# Designing a minibinder against elongation factor 1-beta

The binder covers a surface of beta strands and adjoining loops on elongation factor 1-beta from Halorubrum lacusprofundi, where nonpolar side chains lie among several acidic ones. It is a 70-residue minibinder with three helices. All structures and effects on binding described here come from computation, with no experiment behind them.

Target sequence: MGDVAAKIKVMPNSPDIDLDDLQDRLEESLPQGAKIRGFQRDDVAFGLVALLPTVIVPDGAGGTEAVEEAFNEVDGVESVAVENVGRL

Starting binder: QFYIFHIDQAALRRAVLGMSDEEFRRNKQKAERYVGLAPGALAGFSREEIIEQFPDPMSYAYNKEMAARQ

In silico complex, binder last:
Amino acid sequence: MGDVAAKIKVMPNSPDIDLDDLQDRLEESLPQGAKIRGFQRDDVAFGLVALLPTVIVPDGAGGTEAVEEAFNEVDGVESVAVENVGRL
Amino acid sequence: QFYIFHIDQAALRRAVLGMSDEEFRRNKQKAERYVGLAPGALAGFSREEIIEQFPDPMSYAYNKEMAARQ
Repeated sequence: MGDVAAKIKVMPNSPDIDLDDLQDRLEESLPQGAKIRGFQRDDVAFGLVALLPTVIVPDGAGGTEAVEEAFNEVDGVESVAVENVGRL
Repeated sequence: QFYIFHIDQAALRRAVLGMSDEEFRRNKQKAERYVGLAPGALAGFSREEIIEQFPDPMSYAYNKEMAARQ
């Protein structure tokens, strides 16, 4: 069964946020079956840094929607947007 | 419809006001690239305008265009 990989852009709500802590909280928020393979960081501006986890979800599990919903509920997250999606 | 962001405005304000003028200009250029605006689009924005509207790219561009029409 193939998996789906999605790069998801997560914008913090503050330039003061501890990015390592936010990464840990995003990992903890994952729904069953989803995994994070790694994070990229994007230096946006004015001290804000976006996190771009690559998330792996099982094909047929409703895509990335559950992950997006979980990420949006994490304290310190301003916005969540899927940048691209690919089958593995 | 404008999307309302729940940015920590106190933290953003401290970061923006603590920048030198050169740092502020450079960060406006970074923001232009981030939101997909043409180079120089934010050149006329003050620190207060940036603090009030970043990082909502659609509201940011819309509000700037509407202000320019006044």

Each trial is made from, and compared with, the best design so far, called the reference. Replacements are always in the binder.

1. What does G18S do in helix 1, where Gly18 has no lasting contact with the target? Predicted binding is essentially unchanged, and the reference stays. Serine makes no lasting contact either, which probably explains the indifference.

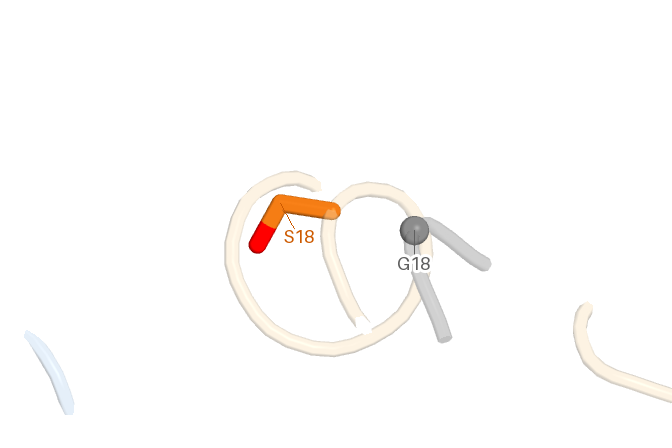
G18S, with the old residue gray and the new orange; target residues, blue in close-ups, are too distant to appear here. Throughout, dashed lines are the polar contacts of just the one model drawn; the text counts only contacts that most of the models share.

2. Binder loop residue Met19 rests against target Phe46, which Lys28 in helix 2 only grazes. How does M19W/K28W fare? The predicted loss is large, and the pair is dropped. No reliable bound arrangement emerges; two bulky rings may crowd Phe46, but neither can be blamed alone.

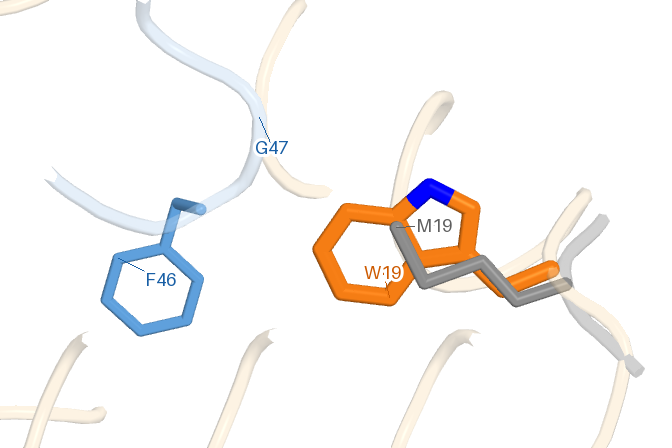
M19W beside target Phe46 and Gly47, with the old binder overlaid on the new pose.

3. What if K28L alone replaces that lysine at the fringe of target Phe46? The predicted effect is neutral, so lysine stays. Leu28 now lies against Phe46, and binder Ala15 against target Pro15, but these contacts apparently add little.

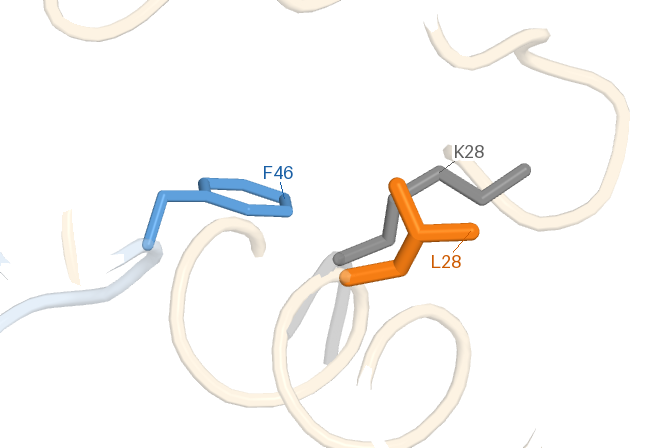
K28L beside target Phe46.

4. Binder Gln1 has no stable target contact, while Ala31 in helix 2 just reaches target Val44, Ala45 and Phe46. What follows from Q1N/A31W? A predicted gain makes this the reference. Trp31 packs against all three, while Asn1 remains out of contact. Filling space over this nonpolar stretch is the likely benefit, although the replacements are not tested separately.

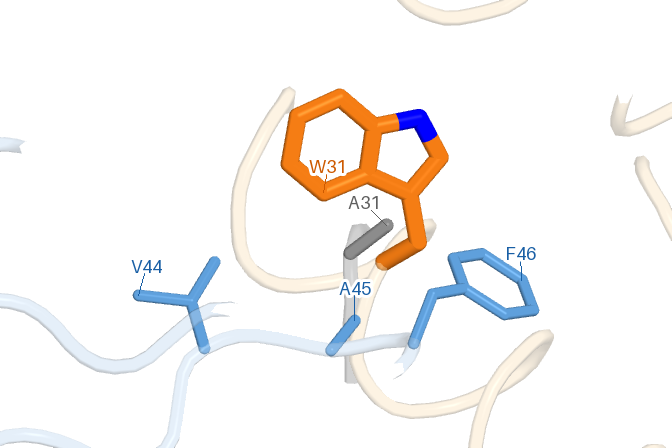
A31W with target Val44, Ala45 and Phe46.

5. How does A15R/F45M/D56L compare, given that Ala15 in helix 1 touches target Pro15, while binder Phe45 and Asp56 have no steady partners on the target? It is favored by the calculation, and all three carry forward. Arg15 hydrogen-bonds to the Pro15 backbone, lies against target Pro15 and Gly47, and forms a salt bridge with target Asp16. Met45 and Leu56 stay out of contact, so pairing a positive charge with this acidic loop is a plausible, unisolated cause.

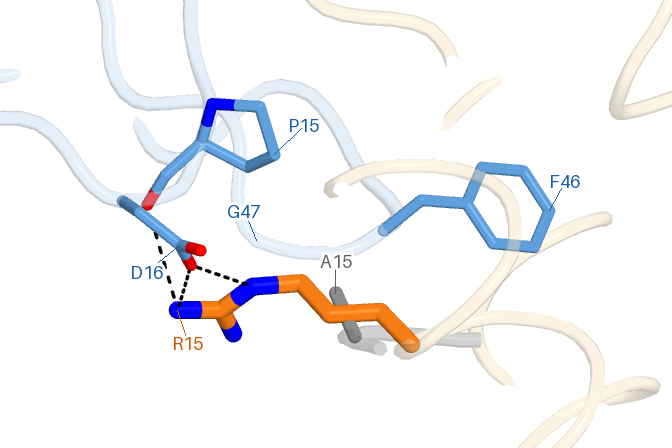
A15R with target Pro15, Asp16, Phe46 and Gly47.

6. Binder Lys28 only brushes target Phe46 in this reference. What does K28F bring? The predicted effect is negative, and it is discarded. The ring gets no better hold on Phe46, and binder Asp8 loses its hydrogen bond to target Ser14. Since leucine is tolerated earlier, a rigid aromatic side chain may fit poorly here.

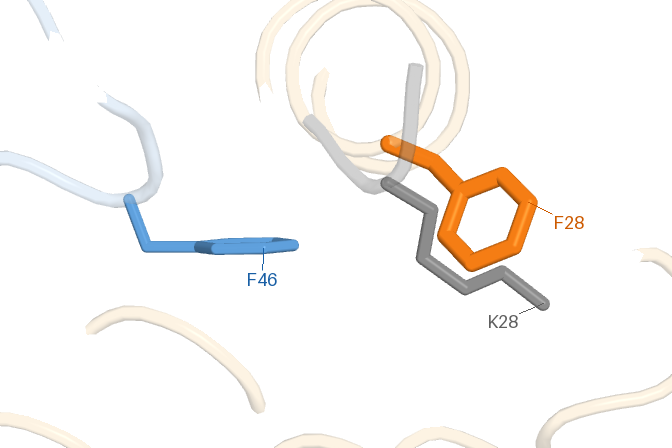
K28F near target Phe46.

7. Binder loop residue Phe5 leans on target Glu78, and Tyr34 in helix 2 hydrogen-bonds to target Lys9 while covering Met11 and Val44. What happens with F5N/Y34L? Predicted binding is sharply reduced, and the reference holds. Asn5 hydrogen-bonds to target Asn72 and the backbones of Val77 and Glu78, but Leu34 keeps only Val44. The new polar contacts seemingly cannot make up for removing the aromatic rings.

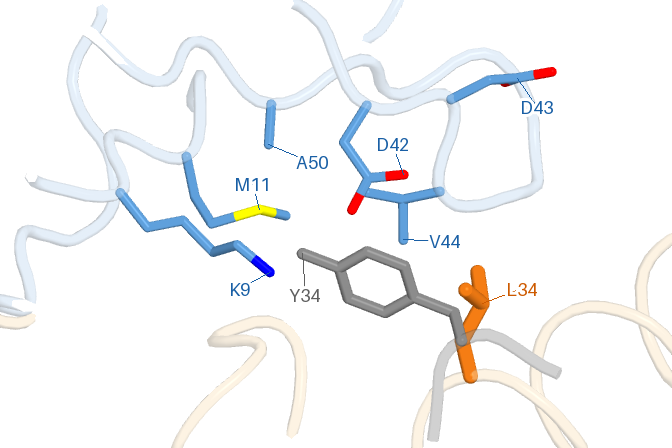
Y34L with target Lys9, Met11, Val44 and their neighbors.

8. Met66 in helix 3 has no persistent target contact. Does M66E matter? It is predicted to impair binding and is not kept. Glu66 finds no partner either, and the contact shifts elsewhere give no clear explanation. Extra negative charge near an acidic target is one possibility.

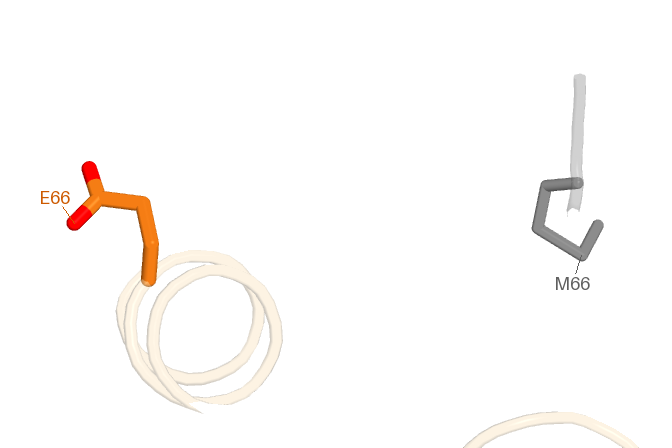
M66E, with the old binder overlaid on the new pose and no target residue near enough to draw.

9. By now, binder Trp31 packs only against target Phe46. What comes of W31L? The result is a large predicted gain and a new reference. Leu31 meets both Ala45 and Phe46; elsewhere, binder Tyr3 gains a hydrogen bond and packing with target Glu78, and binder Phe5 reaches target Leu48. A medium-sized nonpolar side chain probably fills this space while letting the binder settle better.

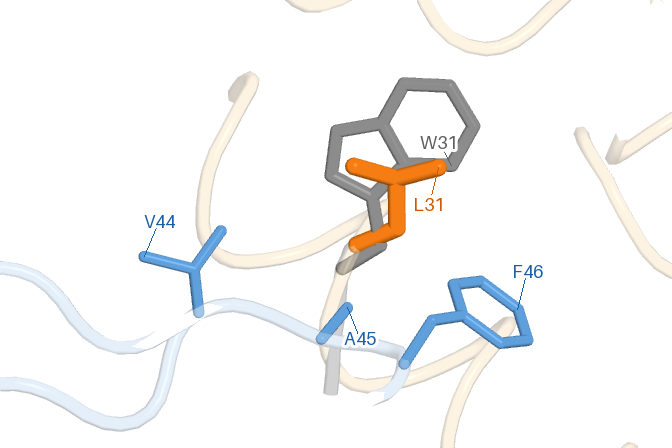
W31L with target Val44, Ala45 and Phe46.

10. Binder Val16 and Met19 both touch target Phe46, while Arg69 in helix 3 hydrogen-bonds to the backbone of target Val82 and Glu83. How does V16N/M19W/R69Y turn out? It is strongly disfavored by the calculation and set aside. Trp19 still meets Phe46, but Asn16 and Tyr69 lose contact, and binder Tyr3 lets go of target Glu78. Lost nonpolar cover and lost hydrogen bonds may both contribute.

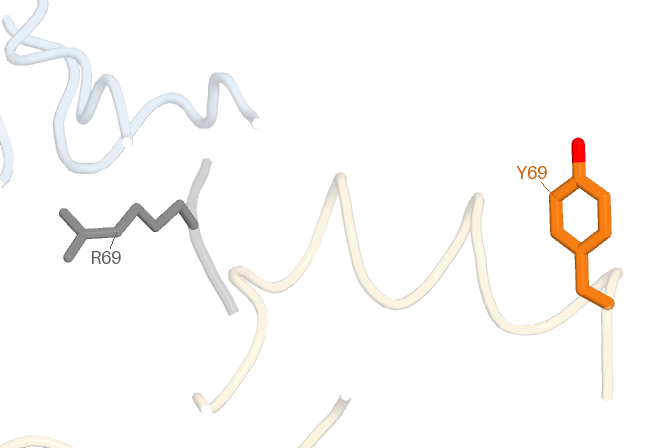
R69Y, with the old binder overlaid on the new pose and no target residue within drawing range.

11. What is the effect of K28F/F54M, where binder Lys28 skims target Phe46 and Phe54 in helix 3 sits against Phe46 and Leu48? Predicted binding is greatly reduced, leaving the reference in place. Phe28 stays peripheral, Met54 touches target Ala45 and Phe46 but not Leu48, and binder His6 loses a hydrogen bond to target Glu78. The ring at 54 may matter, though K28F is already unfavorable alone.

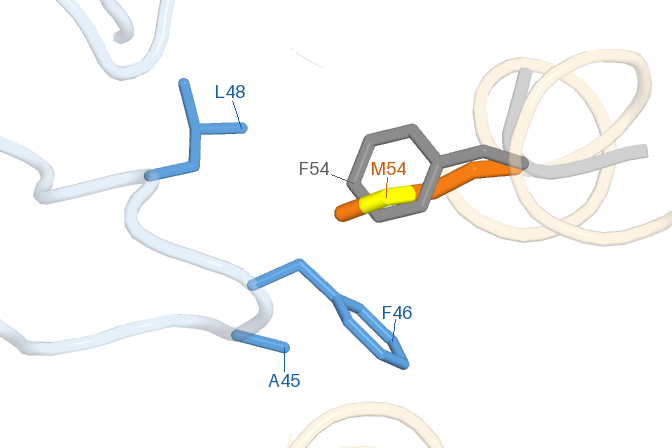
F54M with target Ala45, Phe46 and Leu48.

12. Lys30 in helix 2 forms a salt bridge with target Asp43 and touches Ala45; binder Tyr34 and Phe54 hold the contacts described above. What does K30E/Y34L/F54S do? It brings a large predicted loss and is rejected. With no dependable model of the complex, the reason is conjecture: glutamate could repel Asp43 while the other replacements remove aromatic packing.

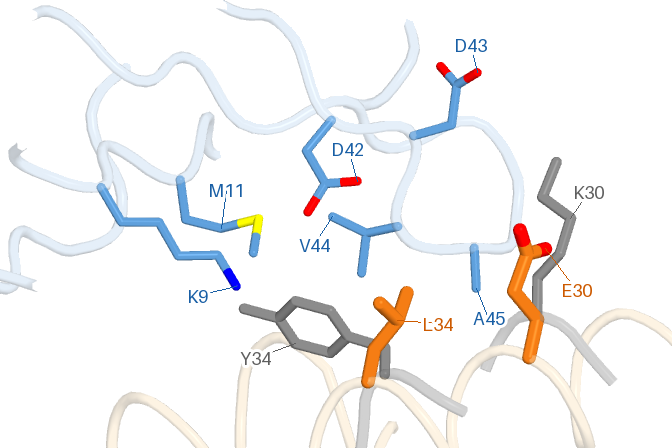
Y34L and K30E with target Lys9, Met11 and Asp42 through Ala45.

13. Binder Ile7 contacts target Pro15 and Leu48, binder Ala11 lies against Pro15 and Asp16, and binder Lys30 pairs with Asp43. Where does I7T/A11N/K30H lead? The predicted effect is strongly negative, so none is retained. The binder shifts: Thr7 loses contact, Asn11 hardly reaches the target loop, His30 hydrogen-bonds to the target Val44 backbone, and Tyr3 leaves target Glu78. Polar residues may suit the Pro15 surface poorly, but the missing salt bridge could also contribute.

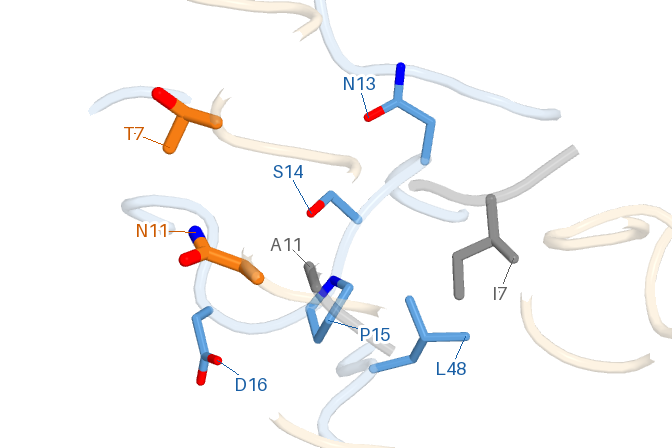
A11N and I7T with target Asn13 through Asp16 and Leu48.

14. Asn27 in helix 2 touches target Phe46 and hydrogen-bonds to its backbone. How does N27M perform? It is predicted to impair binding severely, and asparagine stays. Met27 packs against target Ala45 and Phe46, but its side chain cannot donate that hydrogen bond, and binder Tyr3 again releases target Glu78. Added nonpolar contact appears a poor substitute for this polar anchor.

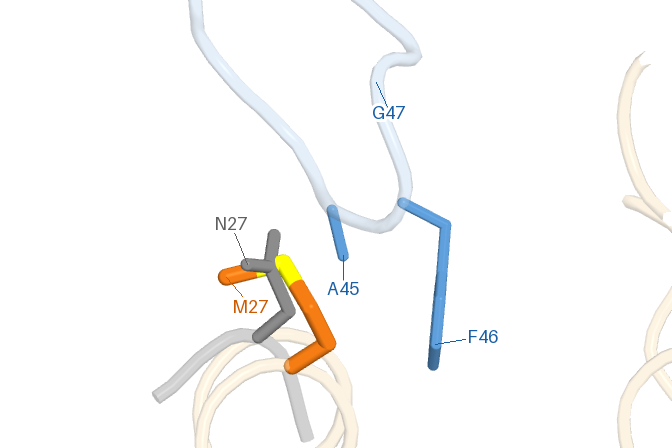
N27M with target Ala45, Phe46 and Gly47.

15. What about I7M/P57L, with binder loop residue Ile7 against target Pro15 and Leu48, and Pro57 in helix 3 making no steady contact? Predicted binding is improved, and both enter the reference. Met7 touches target Asn13 and Leu48, and binder Asp8 regains its hydrogen bond to target Ser14. Flexible methionine may fit this spot better, though Leu57, still out of contact, could help by regularizing the helix.

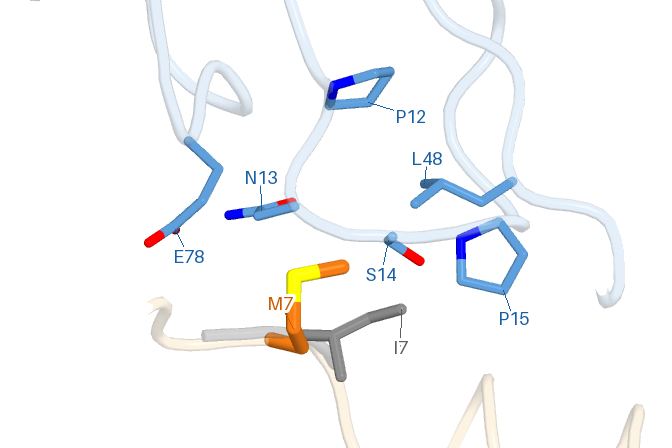
I7M with target Pro12 through Pro15, Leu48 and Glu78.

16. Binder Lys30 still pairs with target Asp43, and binder Tyr34 engages Lys9, Met11 and Val44. What results from K30M/Y34W? Predicted binding is about the same, and the reference is unaltered. Met30 keeps contact with target Ala45 but loses the salt bridge. Trp34 gives up the hydrogen bond yet spreads over target Lys9, Met11, Asp42, Val44 and Ala50, so broader packing may offset the polar losses.

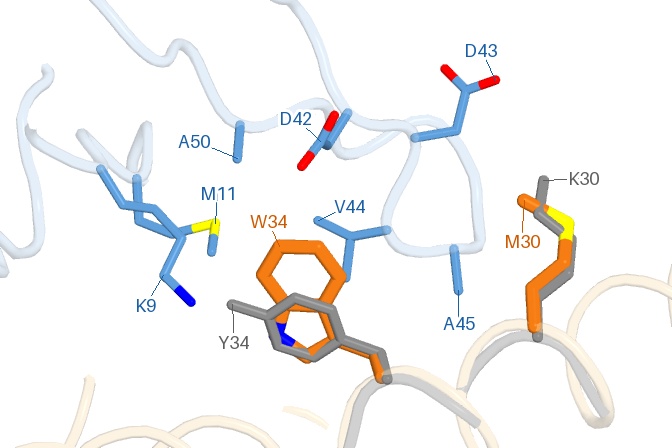
Y34W and K30M with target Lys9, Met11, Asp42 through Ala45, and Ala50.

17. Along helix 3, Met58 covers target Met11 and Val44, Tyr62 touches target Ser79, and Arg69 hydrogen-bonds to the target Val82 backbone. How does M58V/Y62I/R69W fare? The calculation strongly disfavors it, and it is dropped. Val58 and Ile62 scarcely reach the target, while Trp69 touches Val82 without the hydrogen bond. Shorter, beta-branched residues may both loosen the packing and weaken the helix, though the individual effects are unresolved.

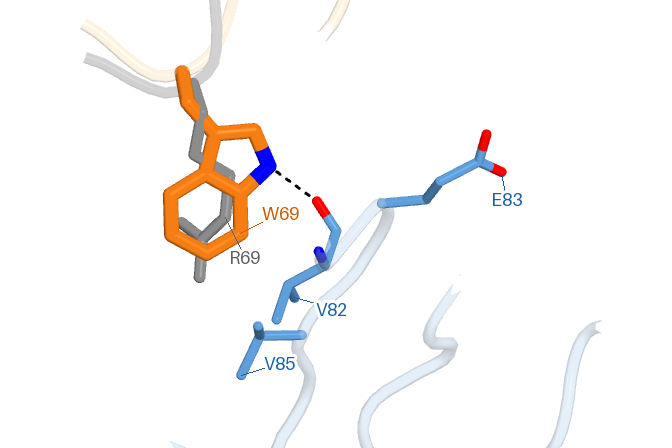
R69W with target Val82, Glu83 and Val85.

18. Val16 in helix 1 sits against target Phe46. What does V16K change? There is a predicted loss, so valine remains. Lys16 also touches Phe46, so the contacts alone do not explain it; placing a charge in a nonpolar cluster may be costly.

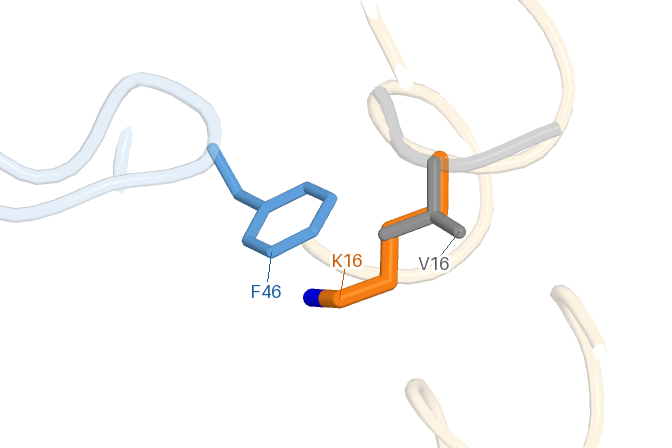
V16K beside target Phe46.

The best design is the reference from trial 15. It carries Q1N/I7M/A15R/A31L/F45M/D56L/P57L, with a large predicted gain over the start and a confidently modelled interface.

Final binder: NFYIFHMDQAALRRRVLGMSDEEFRRNKQKLERYVGLAPGALAGMSREEIIEQFPLLMSYAYNKEMAARQ

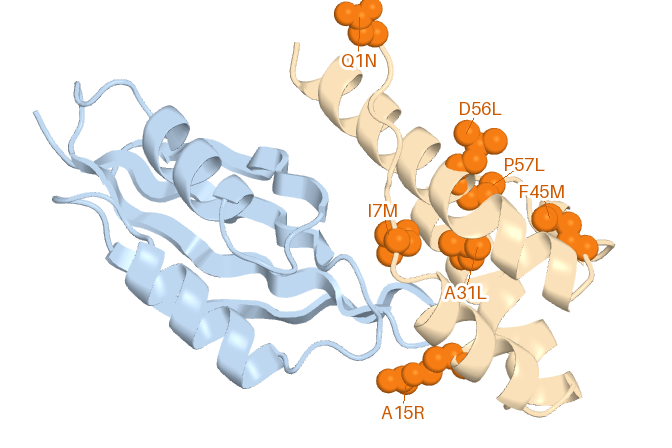
The final complex, with the target pale blue, the binder pale orange and side chains that differ from the start as orange spheres.

The predictions favor a nonpolar enclosure for target Phe46, built from binder Val16, Met19, Phe24, Leu31, Ile50 and Phe54. Single replacements give the clearest lessons: leucine over tryptophan at 31, valine over lysine at 16, and a hydrogen-bonding asparagine over methionine at 27.

Around that center, the evidence comes from combined replacements and modelled contacts. The target loop from Asn13 to Asp16 is matched by nonpolar binder residues at 7 and 11, hydrogen bonds from Asp8, and arginines at 14 and 15. On the strands, the favored designs keep an aromatic residue at binder position 34, long side chains at 58 and 62, Arg69 against the target backbone, and Tyr3 bonded to target Glu78. The salt bridge from binder Lys30 appears dispensable, at least alongside Trp34.

The calculations argue against an aromatic residue at binder position 28 and glutamate at 66. Less certainly, because other replacements accompany them, they also discourage tryptophan at 19, polar residues at 7 and 11, and removal of the rings at 34 and 54.